The target was a 4a-hydroxytetrahydrobiopterin dehydratase from Pseudomonadota.

Target sequence: MNDDFQGWERRDKPPTLFRRFAFAQYAQTRAFLDALSALSEEIQRHPQNINFGTTYVNITIGAVDDTALSAEDEQFAGRIAALAERGE

Starting antibody Fv, numbered sequentially along each chain: VH: EVQLEQSGAELMKPGASVKISCKATGYDVTKYWIEWIKQRPGHSLEWIGEINKKFGFIYYNEKVKGKVTFTADASSNTAYMQLSSLTSEDSAVYYCARSTQAFDYWGQGTTLTVSS VL: DIELTQSPATLSVTPGDSVSLSCRASQSVGTYLHWYQQKSHESPRLLIKYASTLESGIPSRFSGSGSGTDFTLSINSVETEDFGVYFCQQGLYPPVTFGGGTKLDIK

Co-folded model of the target and the binder:
């Protein structure tokens, strides 16, 4: 059982945050991906993994090894969630 | 200055294949969605599909599934559309366009004529 | 597929006239509706994005309005450079679709 962190699933082996974002329409999924890309370039942080289809985006934040999640990882997760709430 | 420069006009025989290029200058072609659009004489614009190389994502209009293939090459900053098994119905002007929200920059168009 | 119906098909005007071009969607596209101008032998040019946002570099005599299914492109005091074909485009649902166009002609 992993604790949720602000809508993200906390995982332990390795320490990561996971969240699935669902969108009603393809244009919204595209807009979210573009906003995510712009945010990632602005702050020079990138998700460990992005897996998506036409109406969903799955995001993993954290290292691929046992490196602990940082405050910056958690702030990044929060900023990503805010992008989805704007619906853009 | 952002520009999309397309390859020149093509005259092709039925059954052949053609590859149309769309070279970007002023920005990185792999960071934006590239749209492909068909316009037959006297007809409106028809969306063929889109590619985003950064995300490894391609979406084809179902009407052209199996006929077109999109690729993009980061080193040459060029996107490509290949059309296969050409027929006279493929005769048209083909555009590439950059998109973020709408299609903000368009190539000059490539005229494809398929002889019958 | 979302059908976009533009009316009128052709509109003949004198420079200085103000005009409105209509685009109607077969189902709601929210505000994901964009407008383009295409002059003879040229590629389309983006005018309005998201129904009402004027693209940078486009004259302020162009404006857009609407949401859902009914959209309008307005040109206040048409200039000679404005003659051409105008297309609406929805991007909410794949496939992306365009309207049939409205041709703006000189009277």
């Amino acid at each position: 059982m992993n604790d949720d962190f602000q809508g993200w699933e906390r995982r332990d082996k390795p320490p990561t945050l996971f969240r699935r974002f669902a969108f009603a329409q393809y244009a919204q999924t595209r807009a979210f991906l573009d906003a995510l890309s712009a945010l990632s370039e602005e702050i020079q942080r990138h998700p460990q993994n992005i897996n998506f289809g036409t109406t969903y985006v799955n995001i993993t934040i954290g290292a691929v090894d046992d490196t602990a999640l940082s405050a910056e990882d958690e702030q990044f997760a929060g900023r990503i969630a805010a992008l989805a709430e704007r619906g853009e | 200055e952002v520009q999309l420069e397309q390859s020149g006009a093509e005259l092709m025989k039925p059954g052949a294949s053609v590859k149309i290029s769309c070279k970007a200058t002023g920005y990185d072609v792999t960071k934006y969605w590239i749209e492909w659009i068909k316009q037959r004489p006297g007809h409106s614009l028809e969306w063929i599909g889109e590619i985003n190389k950064k995300f490894g994502f391609i979406y084809y209009n179902e009407k052209v599934k199996g006929k077109v293939t999109f690729t993009a090459d980061a080193s040459s900053n060029t996107a490509y559309m290949q059309l296969s098994s050409l027929t006279s119905e493929d005769s048209a002007v083909y555009y590439c366009a950059r998109s973020t929200q709408a299609f903000d920059y368009w190539g000059q168009g490539t005229t494809l004529t398929v002889s019958s | 597929d979302i059908e976009l119906t533009q009316s009128p098909a052709t509109l003949s005007v004198t420079p200085g006239d103000s005009v409105s071009l209509s685009c109607r969607a077969s189902q709601s596209v929210g505000t994901y509706l964009h407008w383009y101008q295409q002059k003879s032998h040229e590629s389309p040019r983006l005018l309005i994005k998201y129904a009402s946002t004027l693209e940078s570099g486009i004259p302020s005599r162009f404006s857009g309005s609407g949401s859902g299914t009914d959209f309008t492109l307005s040109i206040n005091s048409v200039e000679t450079e404005d003659f051409g074909v105008y297309f609406c485009q929805q991007g909410l649902y794949p496939p992306v679709t365009f309207g049939g166009g409205t041709k703006l002609d000189i009277k």

Every structure and outcome here was computed, and none was confirmed by experiment.

We began with heavy T to V at position 100, and the complex was predicted to form about as readily as before. With or without that hydroxyl, the antibody had no reliable pose on the target, so we kept the starting design.

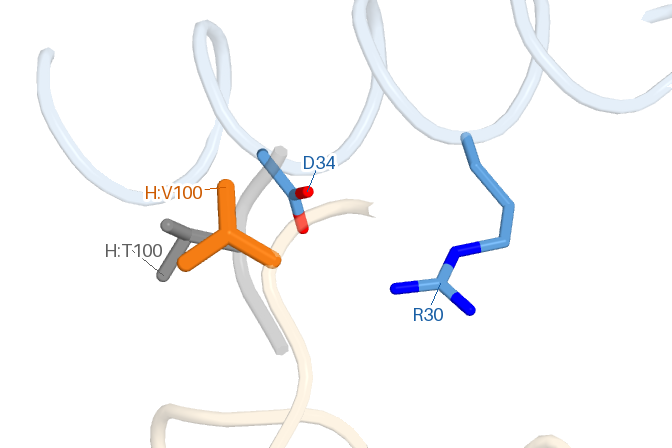
Heavy T to V at position 100, with the old side chain gray, the new one orange, and target R30 and D34 blue. Only one of the repeated predictions is pictured each time, with dashes for its possible hydrogen bonds; the description keeps to bonds found in a majority of the models.

What heavy K to R at position 31 produced was essentially unaltered predicted binding. One positive charge replaced another, and the pose remained uncertain.

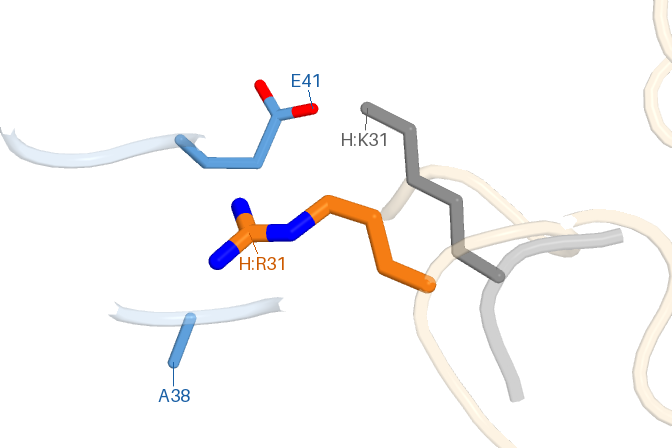
Heavy K to R at position 31, with target A38 and E41.

What light Y to S at position 93 did to predicted binding was improve it. A credible pose emerged, with the serine just grazing target Q25. So faint a contact explained little, though shedding the ring may have made room. This became the best design so far.

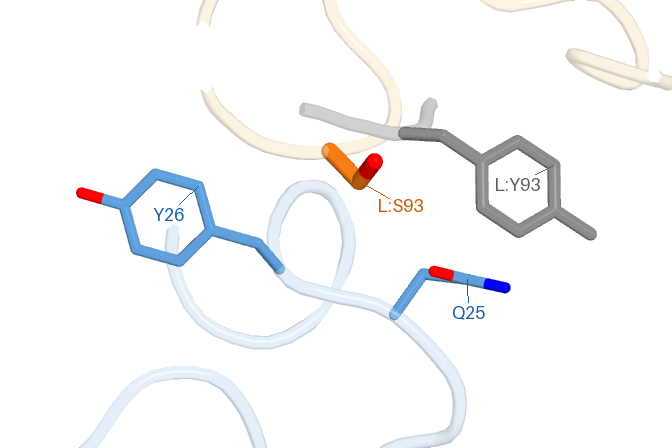
Light Y to S at position 93, with target Q25 and Y26.

According to the prediction, light L to K at position 92 made the antibody worse at holding the target. The leucine had rested against target Q25, with a backbone-to-backbone hydrogen bond to A27. With lysine the pose became uncertain, perhaps because a flexible, charged chain packed poorly there.

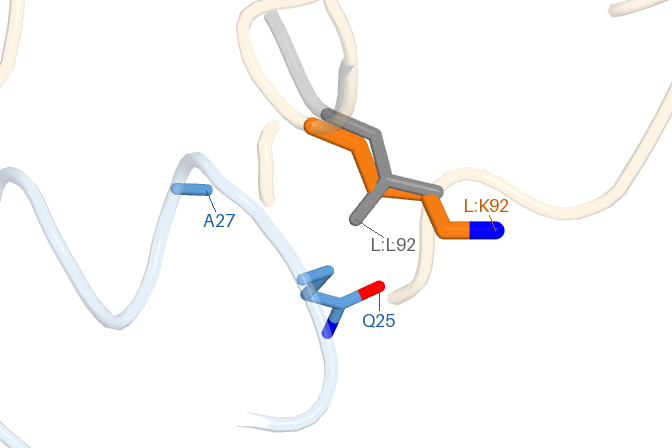
Light L to K at position 92, with target Q25 and A27.

The next step paired heavy K to R at positions 31 and 54, which basically left predicted binding as it was. Position 31 kept its salt bridge to target E41 and added packing. Position 54 gave up its hold on target S37 and E41, merely brushing S40 and H46. Gain and loss may have cancelled, and neither substitution was kept.

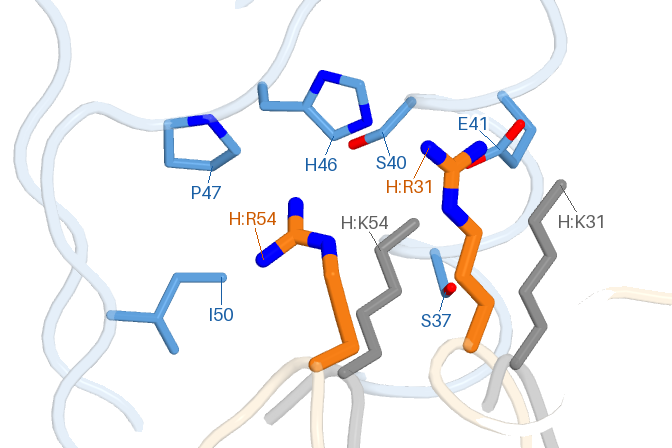
Heavy K to R at positions 31 and 54, with target S37, S40, E41 and H46.

Upon changing heavy F to K at position 55, the modelled complex formed far less readily. The ring had lain against target L33, S37 and F52, and with lysine no dependable pose remained. That largely greasy patch probably could not accommodate a charge.

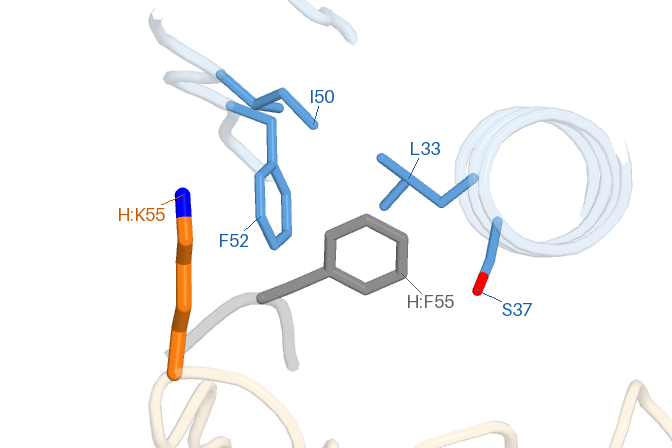
Heavy F to K at position 55, laid onto the earlier pose, with target L33, S37, I50 and F52.

What heavy K to R at position 54 produced together with light G to R at position 91 was tighter predicted binding. Heavy R54 lost the lysine's contacts with target S37 but packed against E41 and kept that salt bridge, while heavy W33 gained packing on target F52. At light 91, a glancing touch on target A27 gave way to a positive charge near target R30, ordinarily a liability. We could credit neither substitution alone, and both went forward.

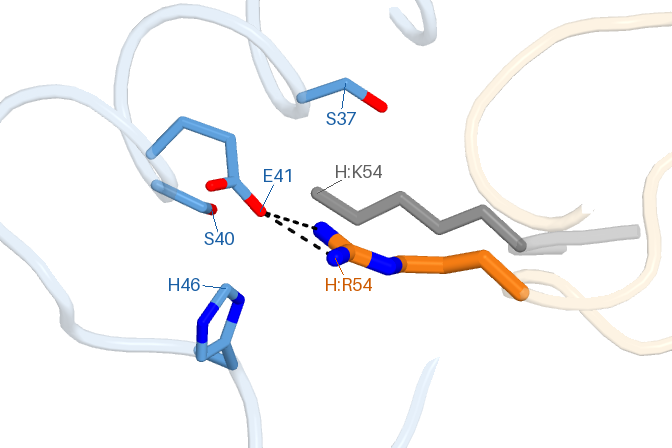
Heavy K to R at position 54, with target S37, S40, E41 and H46.

Compared with the best design so far, light L to S at position 92 reduced predicted binding. The backbone bond to target A27 survived, but packing on Q25 became a hydrogen bond. Alongside the lysine result, this suggested that leucine's nonpolar bulk mattered.

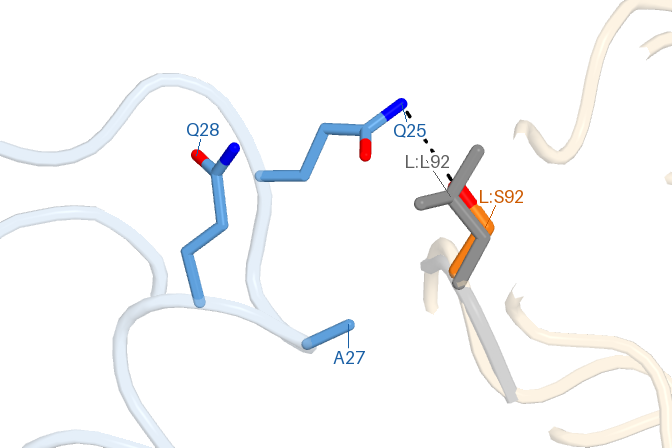
Light L to S at position 92, with target Q25, A27 and Q28.

According to the prediction, light R to Y at position 91 with light P to R at position 94 loosened the antibody's hold. The tyrosine removed the like-charge pairing, packing against target R30 and hydrogen-bonding to it. The arginine kept proline's contact with target Y26 and added packing and a hydrogen bond at T54. These attractive contacts did not explain the loss.

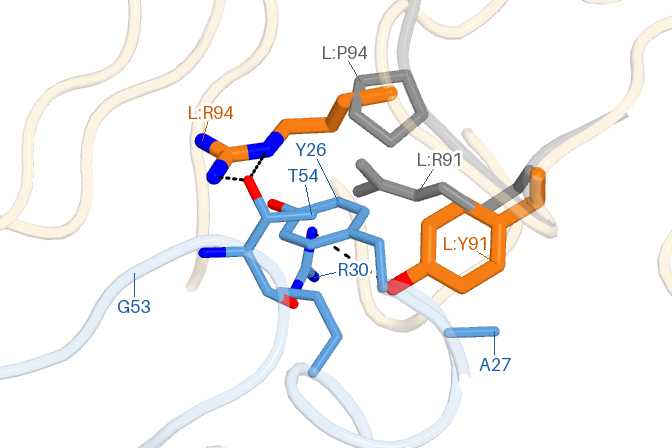
Light R to Y at position 91 and P to R at position 94, with target Y26, R30 and T54.

What heavy S to R at position 99 did, basically, was cut predicted binding sharply. The serine had hydrogen-bonded to target R30, and with arginine the pose was no longer trustworthy. A long cation there plausibly crowded and repelled R30.

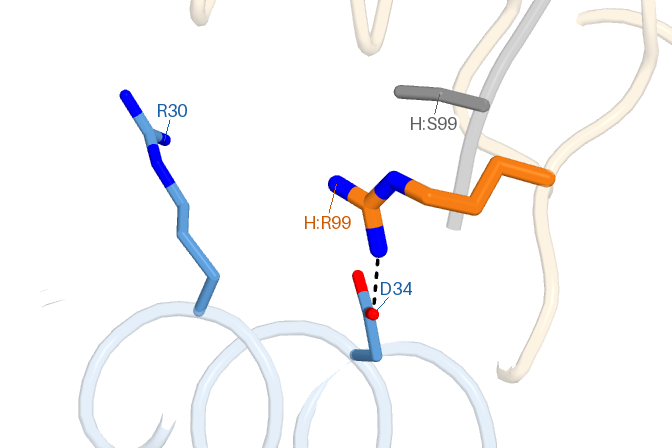
Heavy S to R at position 99, with target R30 and D34.

Upon combining light Y to I at position 32 with light L to F at position 92, the modelled complex formed much less readily. The tyrosine had packed against target A27, and the leucine had engaged Q25 and A27. Changing both left no convincing pose, and either could have been responsible.

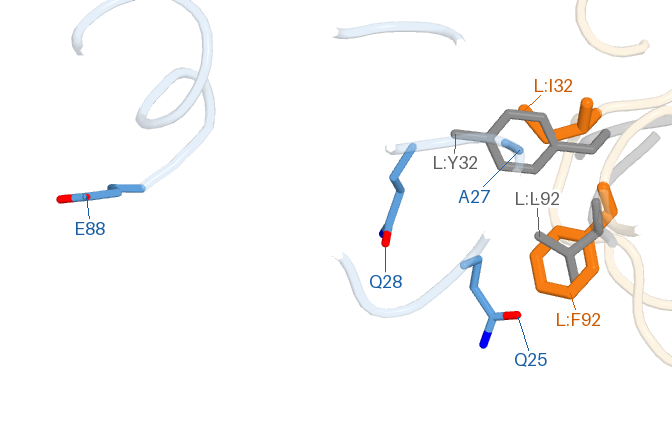
Light Y to I at position 32 and L to F at position 92, with target Q25, A27 and Q28.

Next came heavy N to L at position 52, heavy F to V at position 57 and light P to L at position 94. What they produced was much tighter predicted binding. Heavy 52 made no lasting target contact before or after. Heavy V57 kept the contact with target F52 and added L33, while light L94 kept target Y26 and added T54.

Their neighbours shifted too. Heavy R54 gained hydrogen bonds to target S37, heavy F55 traded target L33 and F52 for L36, and heavy W33 left target F52. The nonpolar surfaces may have fitted together better, though no substitution was isolated. All three were carried forward.

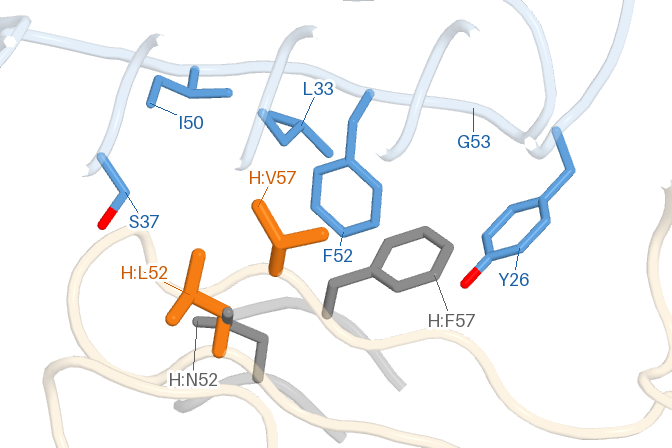
Heavy F to V at position 57 and N to L at position 52, with target L33, I50 and F52.

What heavy V to Y at position 57 did, relative to the best design so far, was greatly reduce predicted binding. The ring kept target L33 and F52 and reached I50, and some new contacts appeared elsewhere. But heavy F55 lost its packing on target L36 and S40, and heavy R54 its packing on S37. The larger side chain seemed to unseat its neighbours.

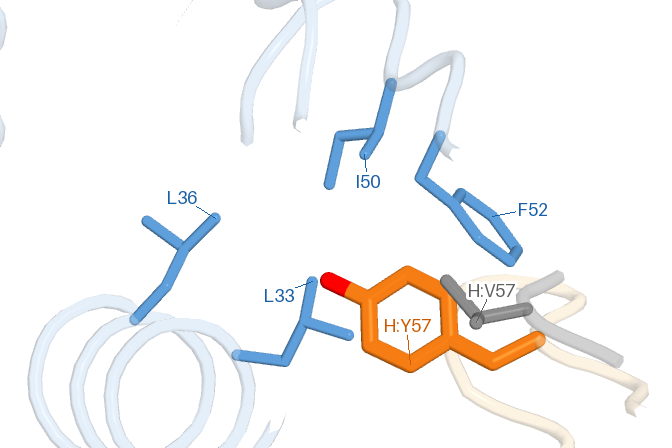
Heavy V to Y at position 57, with target L33, L36, I50 and F52.

According to the prediction, heavy F to L at position 55 left the antibody's hold about the same. Leucine kept target L36, S37 and I50, exchanging S40 and H46 for L33. Heavy Y59 also gained target L33, while heavy R54 lost its bond to the target's S37 backbone. Nonpolar packing apparently sufficed without a ring, but phenylalanine stayed.

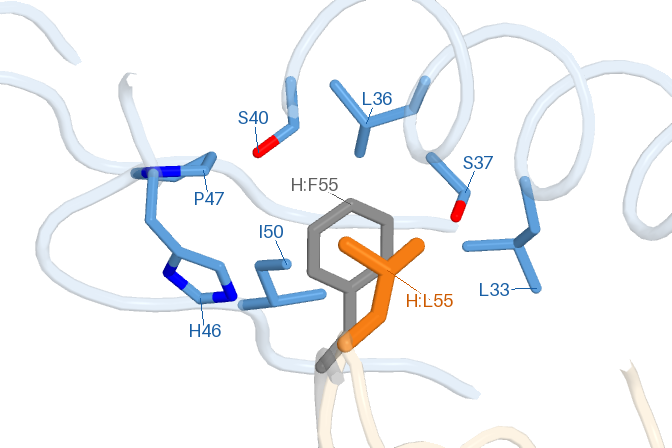
Heavy F to L at position 55, with target L33, L36, S37 and I50.

Another step combined heavy K to R at position 31, W to K at position 33 and R to K at position 54. What that did, basically, was slash predicted binding. The salt bridges from heavy 31 and 54 to target E41 vanished along with any reliable pose. So did the tryptophan's packing on target R30 and L33 and its hydrogen bond to D34. Since the other two residues had been tolerated earlier, losing tryptophan was the likeliest cause, though it was never tested alone.

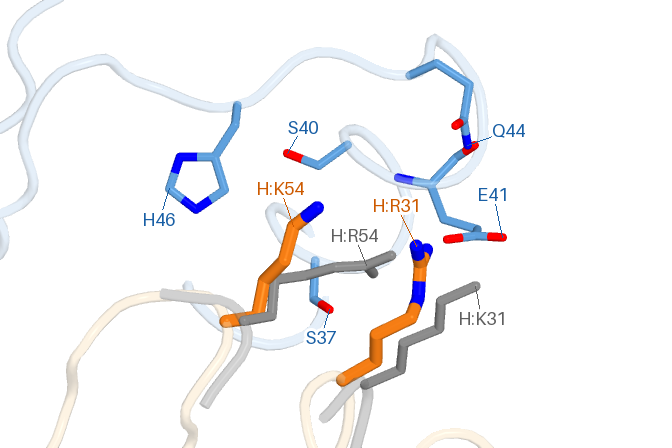
Heavy R to K at position 54 and K to R at position 31, laid onto the earlier pose, with target S37, E41 and H46.

Upon changing heavy F to Y at position 55 and heavy G to Y at position 56, the modelled complex formed far less readily. Position 55 kept target S37 and I50 but lost L36, S40 and H46. Position 56, which had skimmed target F52, made no stable contact, and heavy R54 stopped packing on target S37. The added hydroxyl, the loss of glycine's flexibility, or both may have disturbed the loop.

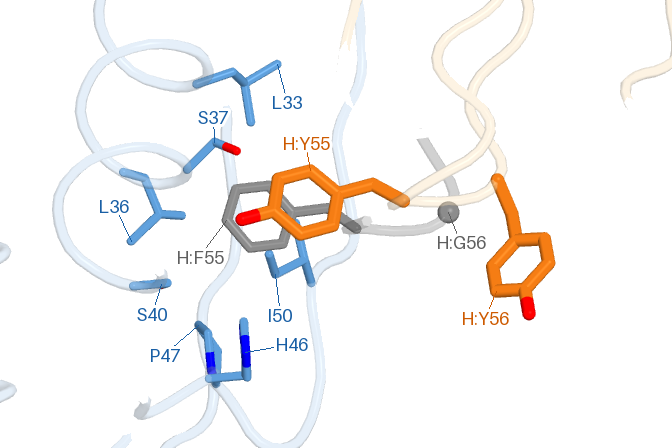
Heavy F to Y at position 55 and G to Y at position 56, with target L36, S37, S40, H46 and I50.

The best design overall therefore carried heavy L52, R54 and V57 with light R91, S93 and L94. It had a confident modelled interface and far better predicted binding than the start.

Final sequence: VH: EVQLEQSGAELMKPGASVKISCKATGYDVTKYWIEWIKQRPGHSLEWIGEILKRFGVIYYNEKVKGKVTFTADASSNTAYMQLSSLTSEDSAVYYCARSTQAFDYWGQGTTLTVSS VL: DIELTQSPATLSVTPGDSVSLSCRASQSVGTYLHWYQQKSHESPRLLIKYASTLESGIPSRFSGSGSGTDFTLSINSVETEDFGVYFCQQRLSLPVTFGGGTKLDIK

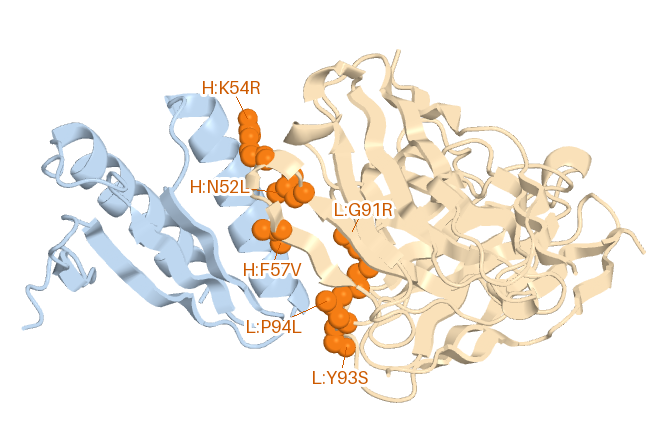
The final complex, with the target pale blue, the antibody pale orange, and side chains that differ from the start as orange spheres.

So what did this target want? The predictions favored nonpolar cover for its L33, L36, I50 and F52, from phenylalanine or leucine at heavy 55 and a compact valine at heavy 57. Heavy W33 and Y59 added aromatic packing and hydrogen bonds. Target E41 was met by positive side chains at heavy 31 and 54, and target R30 by acidic heavy E35 and E50 and the small, polar heavy S99. Along target Q25 to Q28, the favored arrangement had light Y32, L92 and L94 packing, with a small serine at light 93.

The predictions went against lysine at heavy 55, tyrosine at heavy 57, arginine at heavy 99, and lysine or serine at light 92. Combinations replacing heavy W33, heavy G56 or light Y32 also fared poorly. Extra contacts alone were no guarantee of better predicted binding, especially when they cost a neighbour its packing.